# Antibody variants against bacterial 5-hydroxyisourate hydrolase

The target is bacterial 5-hydroxyisourate hydrolase: MGRLTTHILDTSHGGPAQSVDVRLFAIGDARELVASATTNEDGRTPRPLLDGELMVTGTYELEFDVGAYFRERGVQLAEPAFLGTVVIRFSVTGGENYHVPLLVSPWSYSTYRGS

The starting antibody Fv, numbered sequentially along each chain: VH: QVQLVQSGAEVKKPGASVKVSCKASGYTFTSSSINWMRQAPGQGLEWMGWIRPYNGDTTYADKFQGRVTFTLDTSISTAYMELSRLRSDDTAVYYCARRNFKIVAGYGSLAIWGQGTLVTVSS VL: DVVMTQSPLSLPVTLGQPASISCRSSQSLNYNNVLILLHWYLQKPGQSPQLLIYLASNRASGVPDRFSGSGSGTDFTLKISRVEAEDVGVYYCMQEYESPKTFGQGTKLEIK

The two are predicted to dock like this:
């Protein structure tokens, strides 16, 4: 099948991060935007970022606008925020499924390849 | 240079099967999907489905489900389309086509087509 | 299935004059807020189809800049700023938003 998905958990509040802007870039000779979404109430994108034949072997970057998210929730952040936009670079093989979640607080994050 | 070369024309009777080959060269065969289309004489293009050589994943158009099978021989970089229980309205030119997988070079589109294979079904 | 409707189906044009071909889909082809899954092909007489425009507006490699594509959602246009003799053939739009992929009926461009 081959799909690319993400999920954002706000570890400072213990729940999904709704309304986070997410961007996916394909990395080659240029850095090109190939998907954009905003997370829903479950902290997920409404559909896979890439799916089927569009899931092309290559290197990608995900961008997560977490600073804007925390500010909108009323968290006091430094200016500029320690984590404004989180960027995760990773590589995929077309035809395999990739789940690339973000666990985030104002001062730390982690990612891993889920299932 | 990237090429898809298809097998030659075939004449079949109703009820038979046909197997069309599509040999790829000039790129890593497993790096791109192969799509199959057909075009009846004087008619437009009709998509039949695709296969991903990396893992053998297939999608068939519902119209052909149960009659068409896509297979591969990766050792010779060749994709095959077999259509069974042929009818006279299966007379068409059959094409294979390859996707590009770079945004700059036509990401997500069928950029390279084989030359076509005429299949004639007549009694 | 997504129905692709082209207009006109027959397009006689004087050499050097502009041409415009419309393609309408039965549903939006906008995918993931970035990709528009609509492509244009030209099939010259006796030849295989060749890619002209991908993702609504991008010219494929080797395609002259007199060809341009535009549109989003359900309405798309292919334009040729100055028709040349080599542009004769049948033009198809194609969607890959959902399975099965579907083509428009074709627009036959001829020199009058």
């Amino acid at each position: 099948m081959g799909r690319l998905t993400t999920h954002i958990l706000d570890t400072s509040h213990g729940g999904p991060a709704q309304s986070v802007d997410v961007r996916l870039f394909a990395i080659g000779d240029a850095r090109e935007l190939v998907a954009s979404a905003t997370t829903n109430e479950d902290g997920r994108t409404p559909r896979p970022l890439l799916d089927g034949e569009l899931m092309v072997t290559g290197t990608y970057e995900l961008e997560f606008d977490v600073g804007a998210y925390f500010r909108e929730r009323g968290v006091q952040l430094a200016e500029p925020a320690f984590l404004g936009t989180v960027v995760i670079r990773f590589s995929v093989t077309g035809g395999e499924n990739y789940h690339v979640p973000l666990l985030v607080s104002p001062w730390s994050y982690s990612t891993y390849r889920g299932s | 240079q990237v090429q898809l070369v298809q097998s030659g024309a075939e004449v079949k009777k109703p009820g038979a099967s046909v197997k069309v080959s599509c040999k790829a060269s000039g790129y890593t065969f497993t790096s791109s999907s192969i799509n199959w289309m057909r075009q009846a004489p004087g008619q437009g293009l009709e998509w039949m489905g695709w296969i991903r050589p990396y893992n053998g994943d297939t999608t068939y158009a519902d119209k052909f489900q149960g009659r068409v099978t896509f297979t591969l021989d990766t050792s010779i970089s060749t994709a095959y389309m077999e259509l069974s229980r042929l009818r006279s309205d299966d007379t068409a030119v059959y094409y294979c086509a390859r996707r590009n997988f770079k945004i700059v070079a036509g990401y997500g589109s069928l950029a390279i087509w084989g030359q076509g294979t005429l299949v004639t079904v007549s009694s | 299935d997504v129905v692709m409707t082209q207009s006109p189906l027959s397009l006689p044009v004087t050499l050097g004059q502009p041409a415009s071909i419309s393609c309408r889909s039965s549903q939006s082809l906008n995918y993931n807020n970035v990709l528009i899954l609509l492509h244009w092909y030209l099939q010259k007489p006796g030849q295989s189809p060749q890619l002209l425009i991908y993702l609504a507006s991008n010219r494929a490699s080797g395609v002259p800049d007199r060809f341009s594509g535009s549109g989003s959602g359900t309405d798309f246009t292919l334009k040729i700023s100055r028709v040349e003799a080599e542009d004769v053939g049948v033009y198809y739009c194609m969607q890959e938003y959902e399975s099965p992929k579907t083509f428009g009926q074709g627009t036959k461009l001829e020199i009058k």

All structures and outcomes here come from computation, not from experiment.

## The heavy and light CDR3 loops

Is the heavy Arg99 to Thr variant predicted to bind less well than the starting design?

Yes, less well. Heavy Arg99 lies against target Glu53 and forms a salt bridge with it, whereas the short, neutral threonine keeps no consistent contact with the target. Losing a side chain that reaches this glutamate is the likely cost. The starting design remains the parent sequence.

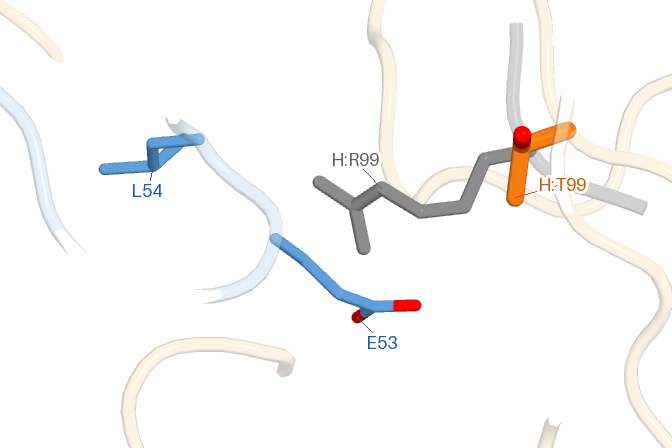
Heavy Arg99 to Thr is shown near target Glu53 and Leu54, with the old side chain in gray, the new one in orange and target residues in blue. Dashes in these pictures mark polar contacts in a single prediction; the description keeps to bonds found in a majority of the models.

Would heavy Arg99 to Gln, heavy Ile103 to Leu and light Leu35 to Asn together be expected to raise or lower binding?

Lower it sharply, most likely. In the parent sequence, heavy Arg99 pairs with target Glu53, heavy Ile103 grazes target Ala26 and Glu32, and light Leu35 rests on target Val34. The variant cannot be placed reliably on the target, so there are no new contacts to compare and no single substitution can be blamed.

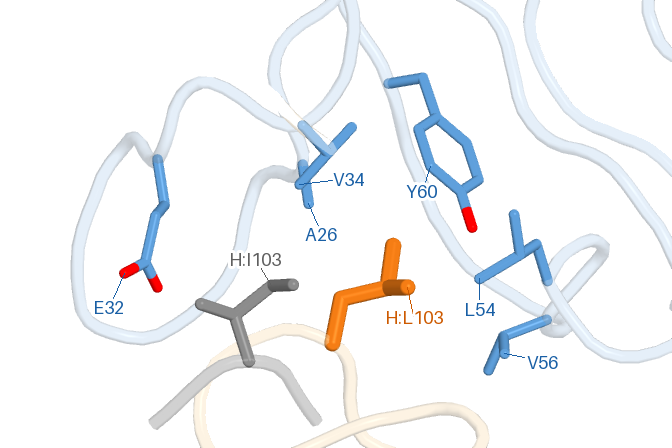
Heavy Ile103 to Leu is shown with target Ala26, Glu32, Val56 and Tyr60.

How should heavy Val104 to Ser, light Glu98 to Gln and light Lys101 to Arg affect complex formation?

It is predicted to be strongly disfavoured. Heavy position 104 trades packing against target Glu32 for packing and a hydrogen bond with target Asp29. Light position 98 has no lasting contact in either form. Light Arg101 keeps the salt bridge to target Glu53, but heavy Ser33 and Asn35 lose their contacts with that glutamate while heavy Trp50 gains a hydrogen bond to it. This disturbed network may account for the drop.

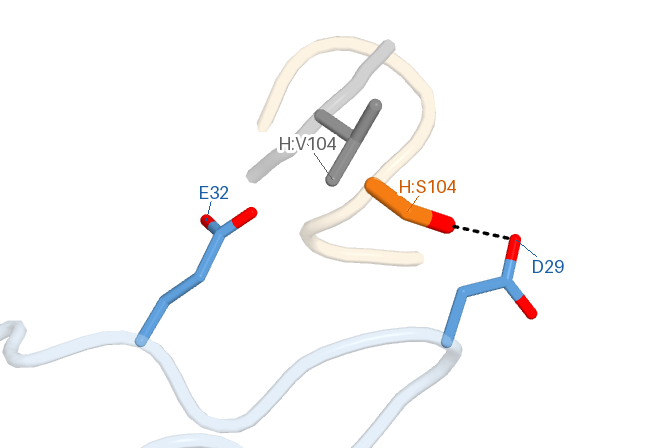
Heavy Val104 to Ser is shown with target Asp29 and Glu32.

Would the antibody be expected to bind better or worse after heavy Tyr107 to Val?

Neither, it should be similar. The tyrosine touches target Leu54 and Val56 and hydrogen-bonds to the Leu54 backbone. Valine keeps only the packing against Leu54, which suggests that the ring and its hydrogen bond add little. The parent sequence stays as it is.

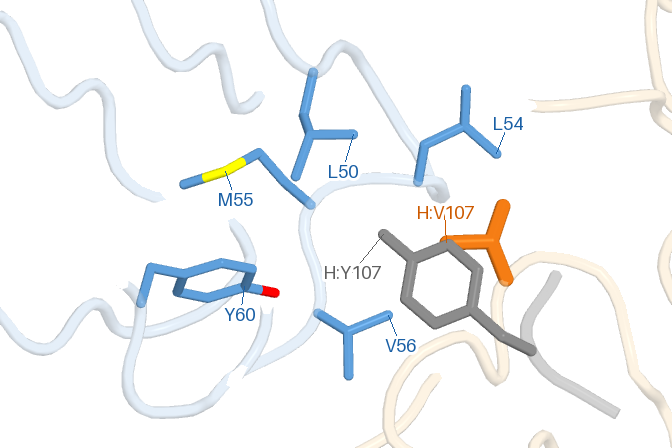
Heavy Tyr107 to Val is shown with target Leu54, Val56 and Tyr60.

## Around target Arg47, Asp51 and Glu53

Is the light Tyr31 to Arg variant predicted to bind less well than the parent sequence?

No, about as well. Both side chains lie against target Arg47 and Leu54. Arginine adds a salt bridge to target Asp51 and hydrogen bonds to the backbone of target Pro48 and Leu49, but it also puts a positive charge beside target Arg47. Attraction and repulsion may roughly cancel, and the substitution is not kept.

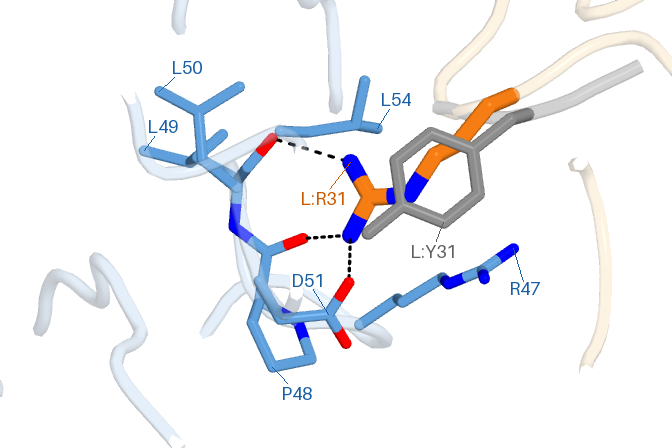
Light Tyr31 to Arg is shown with target Arg47, Pro48, Leu49, Asp51 and Leu54.

Relative to the parent sequence, would heavy Asn35 to Arg be expected to raise or lower binding?

Neither; predicted binding is about the same. A hydrogen bond to target Glu53 becomes a salt bridge, but light Lys101 loses its own bridge to that residue, and heavy Tyr107 stops packing against target Leu54 and Val56. One ion pair seems simply to replace another, and the asparagine stays.

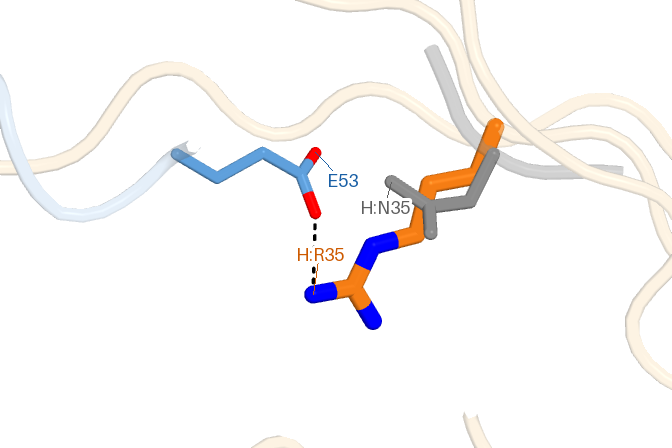
Heavy Asn35 to Arg is shown with target Glu53.

What do heavy Phe101 to Tyr, light Val34 to Ala and light Glu96 to Arg do to complex formation?

They are predicted to disfavour it. Heavy position 101 loses its contact with target Val56, while light Ala34 still touches target residues 33 to 35. Light Arg96 turns a like-charge approach to target Glu53 into a salt bridge and also meets target Leu54. However, heavy Arg99 leaves the glutamate for target Val56. Competition between the arginines or loss of the phenylalanine contact could be responsible, but this design cannot separate them.

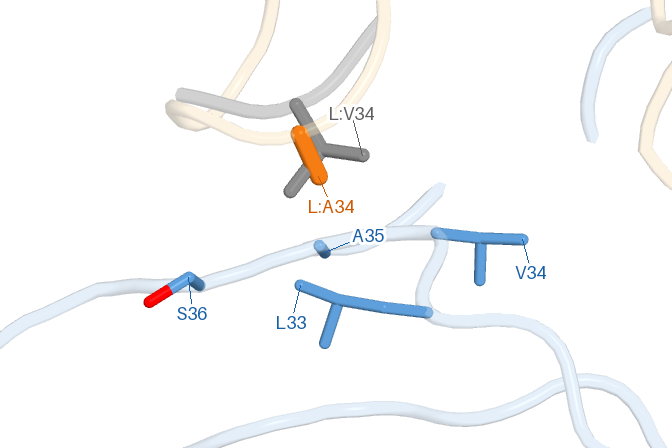
Light Val34 to Ala is shown with target Leu33, Val34, Ala35 and Ser36.

Would predicted binding be better or worse after heavy Trp50 to Lys?

Worse, apparently. Lysine replaces the ring's packing against target Glu53 with a salt bridge, and heavy Arg52 forms another while losing its hydrogen bond to the target Gly52 backbone. The glutamate also loses packing from heavy Ser33 and its hydrogen bond from heavy Asn35. Extra charge appears to be a poor exchange for a close fit.

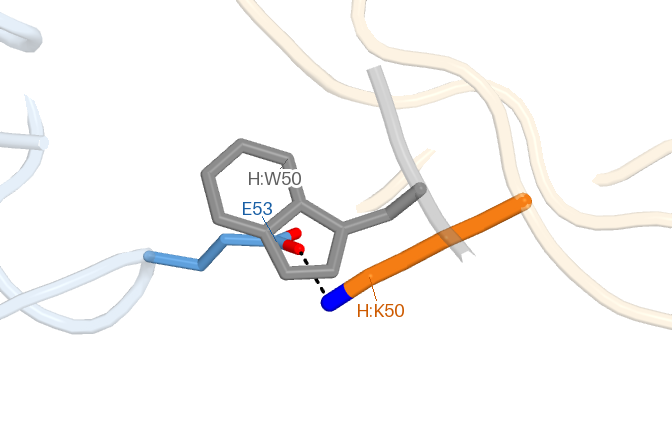
Heavy Trp50 to Lys is shown with target Glu53.

## The target strands facing heavy CDR3 and light CDR1

Is the heavy Tyr107 to Met variant predicted to bind less well than the parent sequence?

No, it is predicted to bind better. Methionine gives up the hydrogen bond to the target Leu54 backbone but nestles among target Val34, Leu50, Leu54 and Tyr60. Heavy Ile103 also gains contacts with target Val56, Gly58 and Tyr60. A flexible nonpolar chain may fit this patch better than a rigid tyrosine or a short valine. This design becomes the parent sequence.

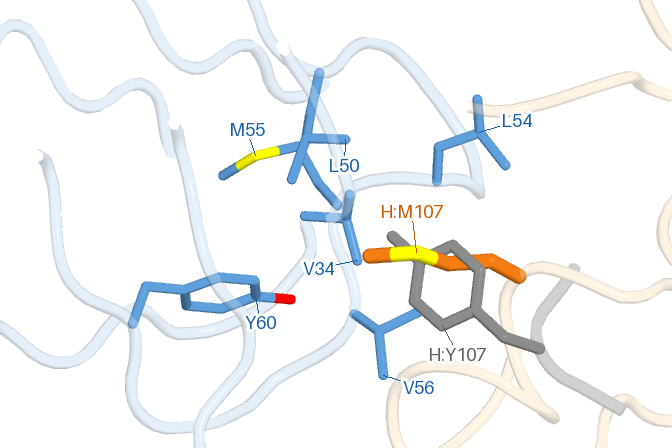
Heavy Tyr107 to Met is shown with target Val34, Leu50, Leu54 and Tyr60.

Would heavy Tyr54 to Ser, heavy Arg99 to Tyr and light Asn32 to Leu be expected to raise or lower binding?

Raise it, most likely. Heavy Ser54 drops the tyrosine's contacts with target Thr93 and Glu96. Heavy Tyr99 still leans on target Glu53, now without a salt bridge. Light Leu32 gives up hydrogen bonds to the backbone of target Val34 and Leu49, keeps its main-chain bond to target Ser36, and extends its packing from target Ala35 to Pro46, Arg47 and Leu49.

Broader nonpolar contact may outweigh the lost polar bonds, though no substitution can take the credit alone. All three enter the parent sequence.

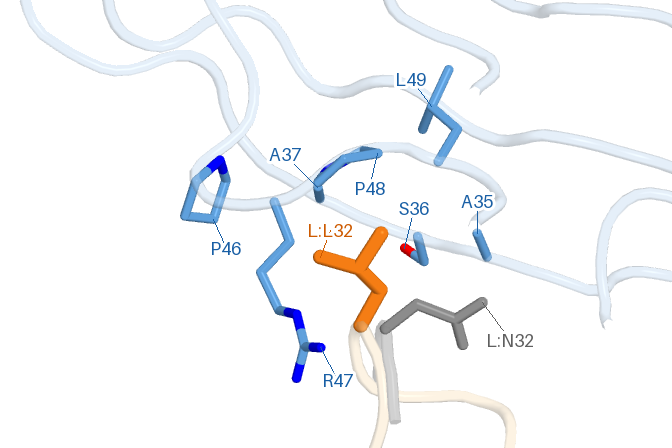
Light Asn32 to Leu is shown with target Ala35, Ser36, Pro46, Arg47 and Leu49.

What effect should light Asn30 to Leu have on complex formation?

Complex formation is predicted to be favoured. Neither residue makes a lasting contact with the target. Elsewhere, heavy Asn55 regains a hydrogen bond to the target Gly95 backbone that the previous design lacks, but the contacts offer no direct explanation. The leucine is carried forward.

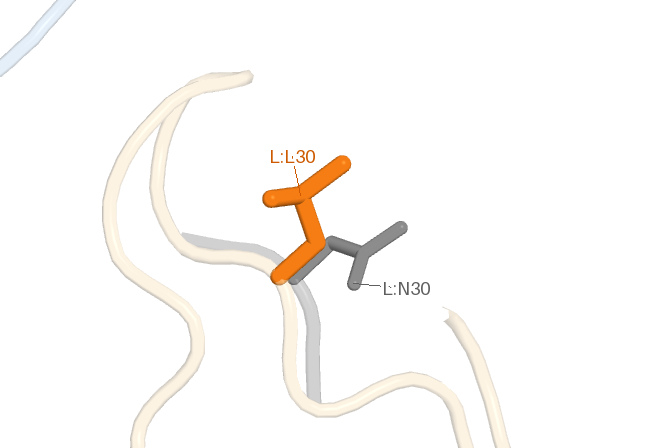
Light Asn30 to Leu is shown, with no target residue near enough to be drawn.

## Target Glu53 and the surrounding loops

Would the antibody be expected to bind better or worse after heavy Trp50 to Lys, heavy Tyr99 to Ala and light Tyr97 to Thr?

Much worse, apparently. The two heavy-chain rings press against target Glu53, and light Tyr97 both packs and hydrogen-bonds with target Arg47. Their replacements hardly reach these partners, and heavy Ser33 loses its packing too. A new salt bridge from light Glu98 to target Arg47 seems unable to offset the removal of three aromatic side chains.

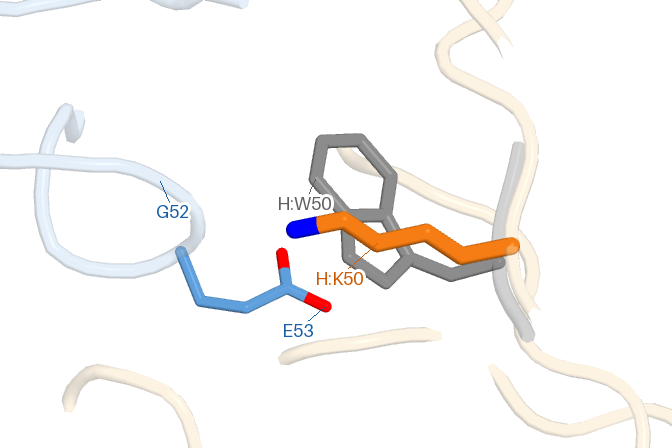
Heavy Trp50 to Lys is shown with target Gly52 and Glu53.

Is the light Glu96 to Ala variant predicted to bind less well than the parent sequence?

No, about as well. Alanine removes a negative charge near target Glu53 and makes no regular contact of its own. Heavy Arg52 gains a hydrogen bond to the target backbone while heavy Asn55 loses one. The like-charge pairing may cost little, perhaps because light Lys101 offsets it. The parent sequence is unchanged.

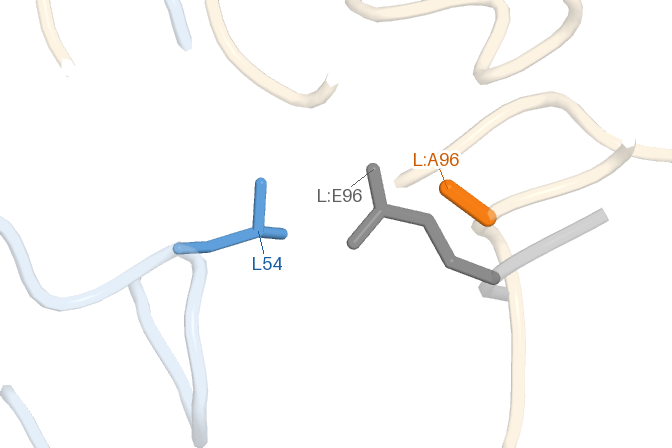
Light Glu96 to Ala is shown with target Leu54.

Would heavy Asp57 to Phe, heavy Phe101 to Val and heavy Met107 to Tyr be expected to raise or lower binding?

Neither; predicted binding stays similar. Heavy position 57 swaps a hydrogen bond to the target Met1 backbone for packing there, and heavy Val101 preserves the contact with target Val56. Heavy Tyr107 meets target Leu54 and Val56 and hydrogen-bonds to target Tyr60. In the current parent sequence, heavy Met107 no longer holds a steady contact, so its earlier packing may depend on context. Opposing effects could be hidden among these substitutions, and none is kept.

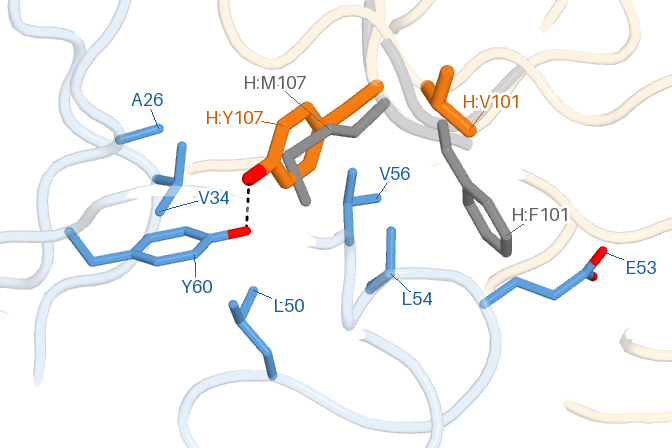
Heavy Met107 to Tyr and heavy Phe101 to Val are shown with target Leu54, Val56 and Tyr60.

How should heavy Asn35 to Lys affect complex formation?

It is predicted to be strongly disfavoured. Lysine turns the hydrogen bond with target Glu53 into a salt bridge, while light Lys101 loses its bridge and heavy Ser33 its packing. Arginine at heavy position 35 also displaces that bridge, yet is tolerated in the earlier parent sequence. The lost Ser33 contact or the changed surroundings may therefore make the difference.

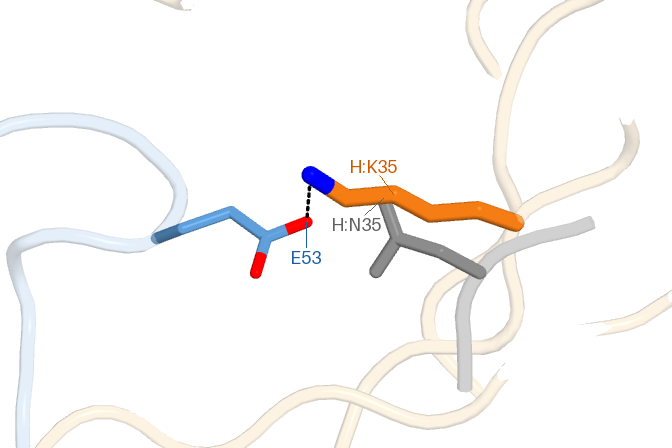
Heavy Asn35 to Lys is shown with target Glu53.

## The whole interface

The best design carries heavy Tyr54 to Ser, Arg99 to Tyr and Tyr107 to Met, with light Asn30 to Leu and Asn32 to Leu. It is predicted to bind far better than the start, with a confidently modelled interface.

Its sequence is: VH: QVQLVQSGAEVKKPGASVKVSCKASGYTFTSSSINWMRQAPGQGLEWMGWIRPSNGDTTYADKFQGRVTFTLDTSISTAYMELSRLRSDDTAVYYCARYNFKIVAGMGSLAIWGQGTLVTVSS VL: DVVMTQSPLSLPVTLGQPASISCRSSQSLLYLNVLILLHWYLQKPGQSPQLLIYLASNRASGVPDRFSGSGSGTDFTLKISRVEAEDVGVYYCMQEYESPKTFGQGTKLEIK

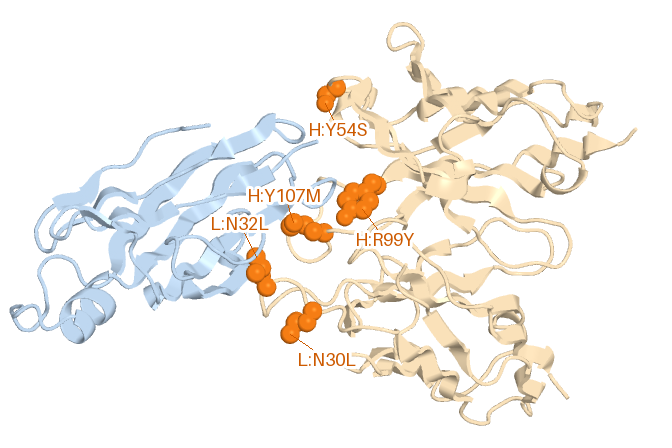
The final complex is shown with the target in pale blue, the antibody in pale orange and side chains that differ from the start as orange spheres.

The predictions favour a close, mixed setting for target Glu53: small hydrogen-bonding residues at heavy 33 and 35, aromatic rings at heavy 50 and 99, and one salt bridge from light Lys101. Heavy position 99 seems to need reach more than charge.

Along the target strands, they favour nonpolar side chains at light 32, 34 and 35, with light 32 and 33 hydrogen-bonding to the target Ser36 backbone. Light Tyr31 and Tyr97 cover target Arg47, while nonpolar residues at light 37 and heavy 101 meet target Leu54 and Val56. Heavy Met107 and light Leu30 each help as single substitutions, although neither has a steady contact in the final model.

The predictions argue against shortening heavy 99, replacing the ring at heavy 50 with lysine, or crowding more positive charge around target Glu53. Every design seen to lose the packing between heavy Ser33 and that glutamate is predicted to bind less well.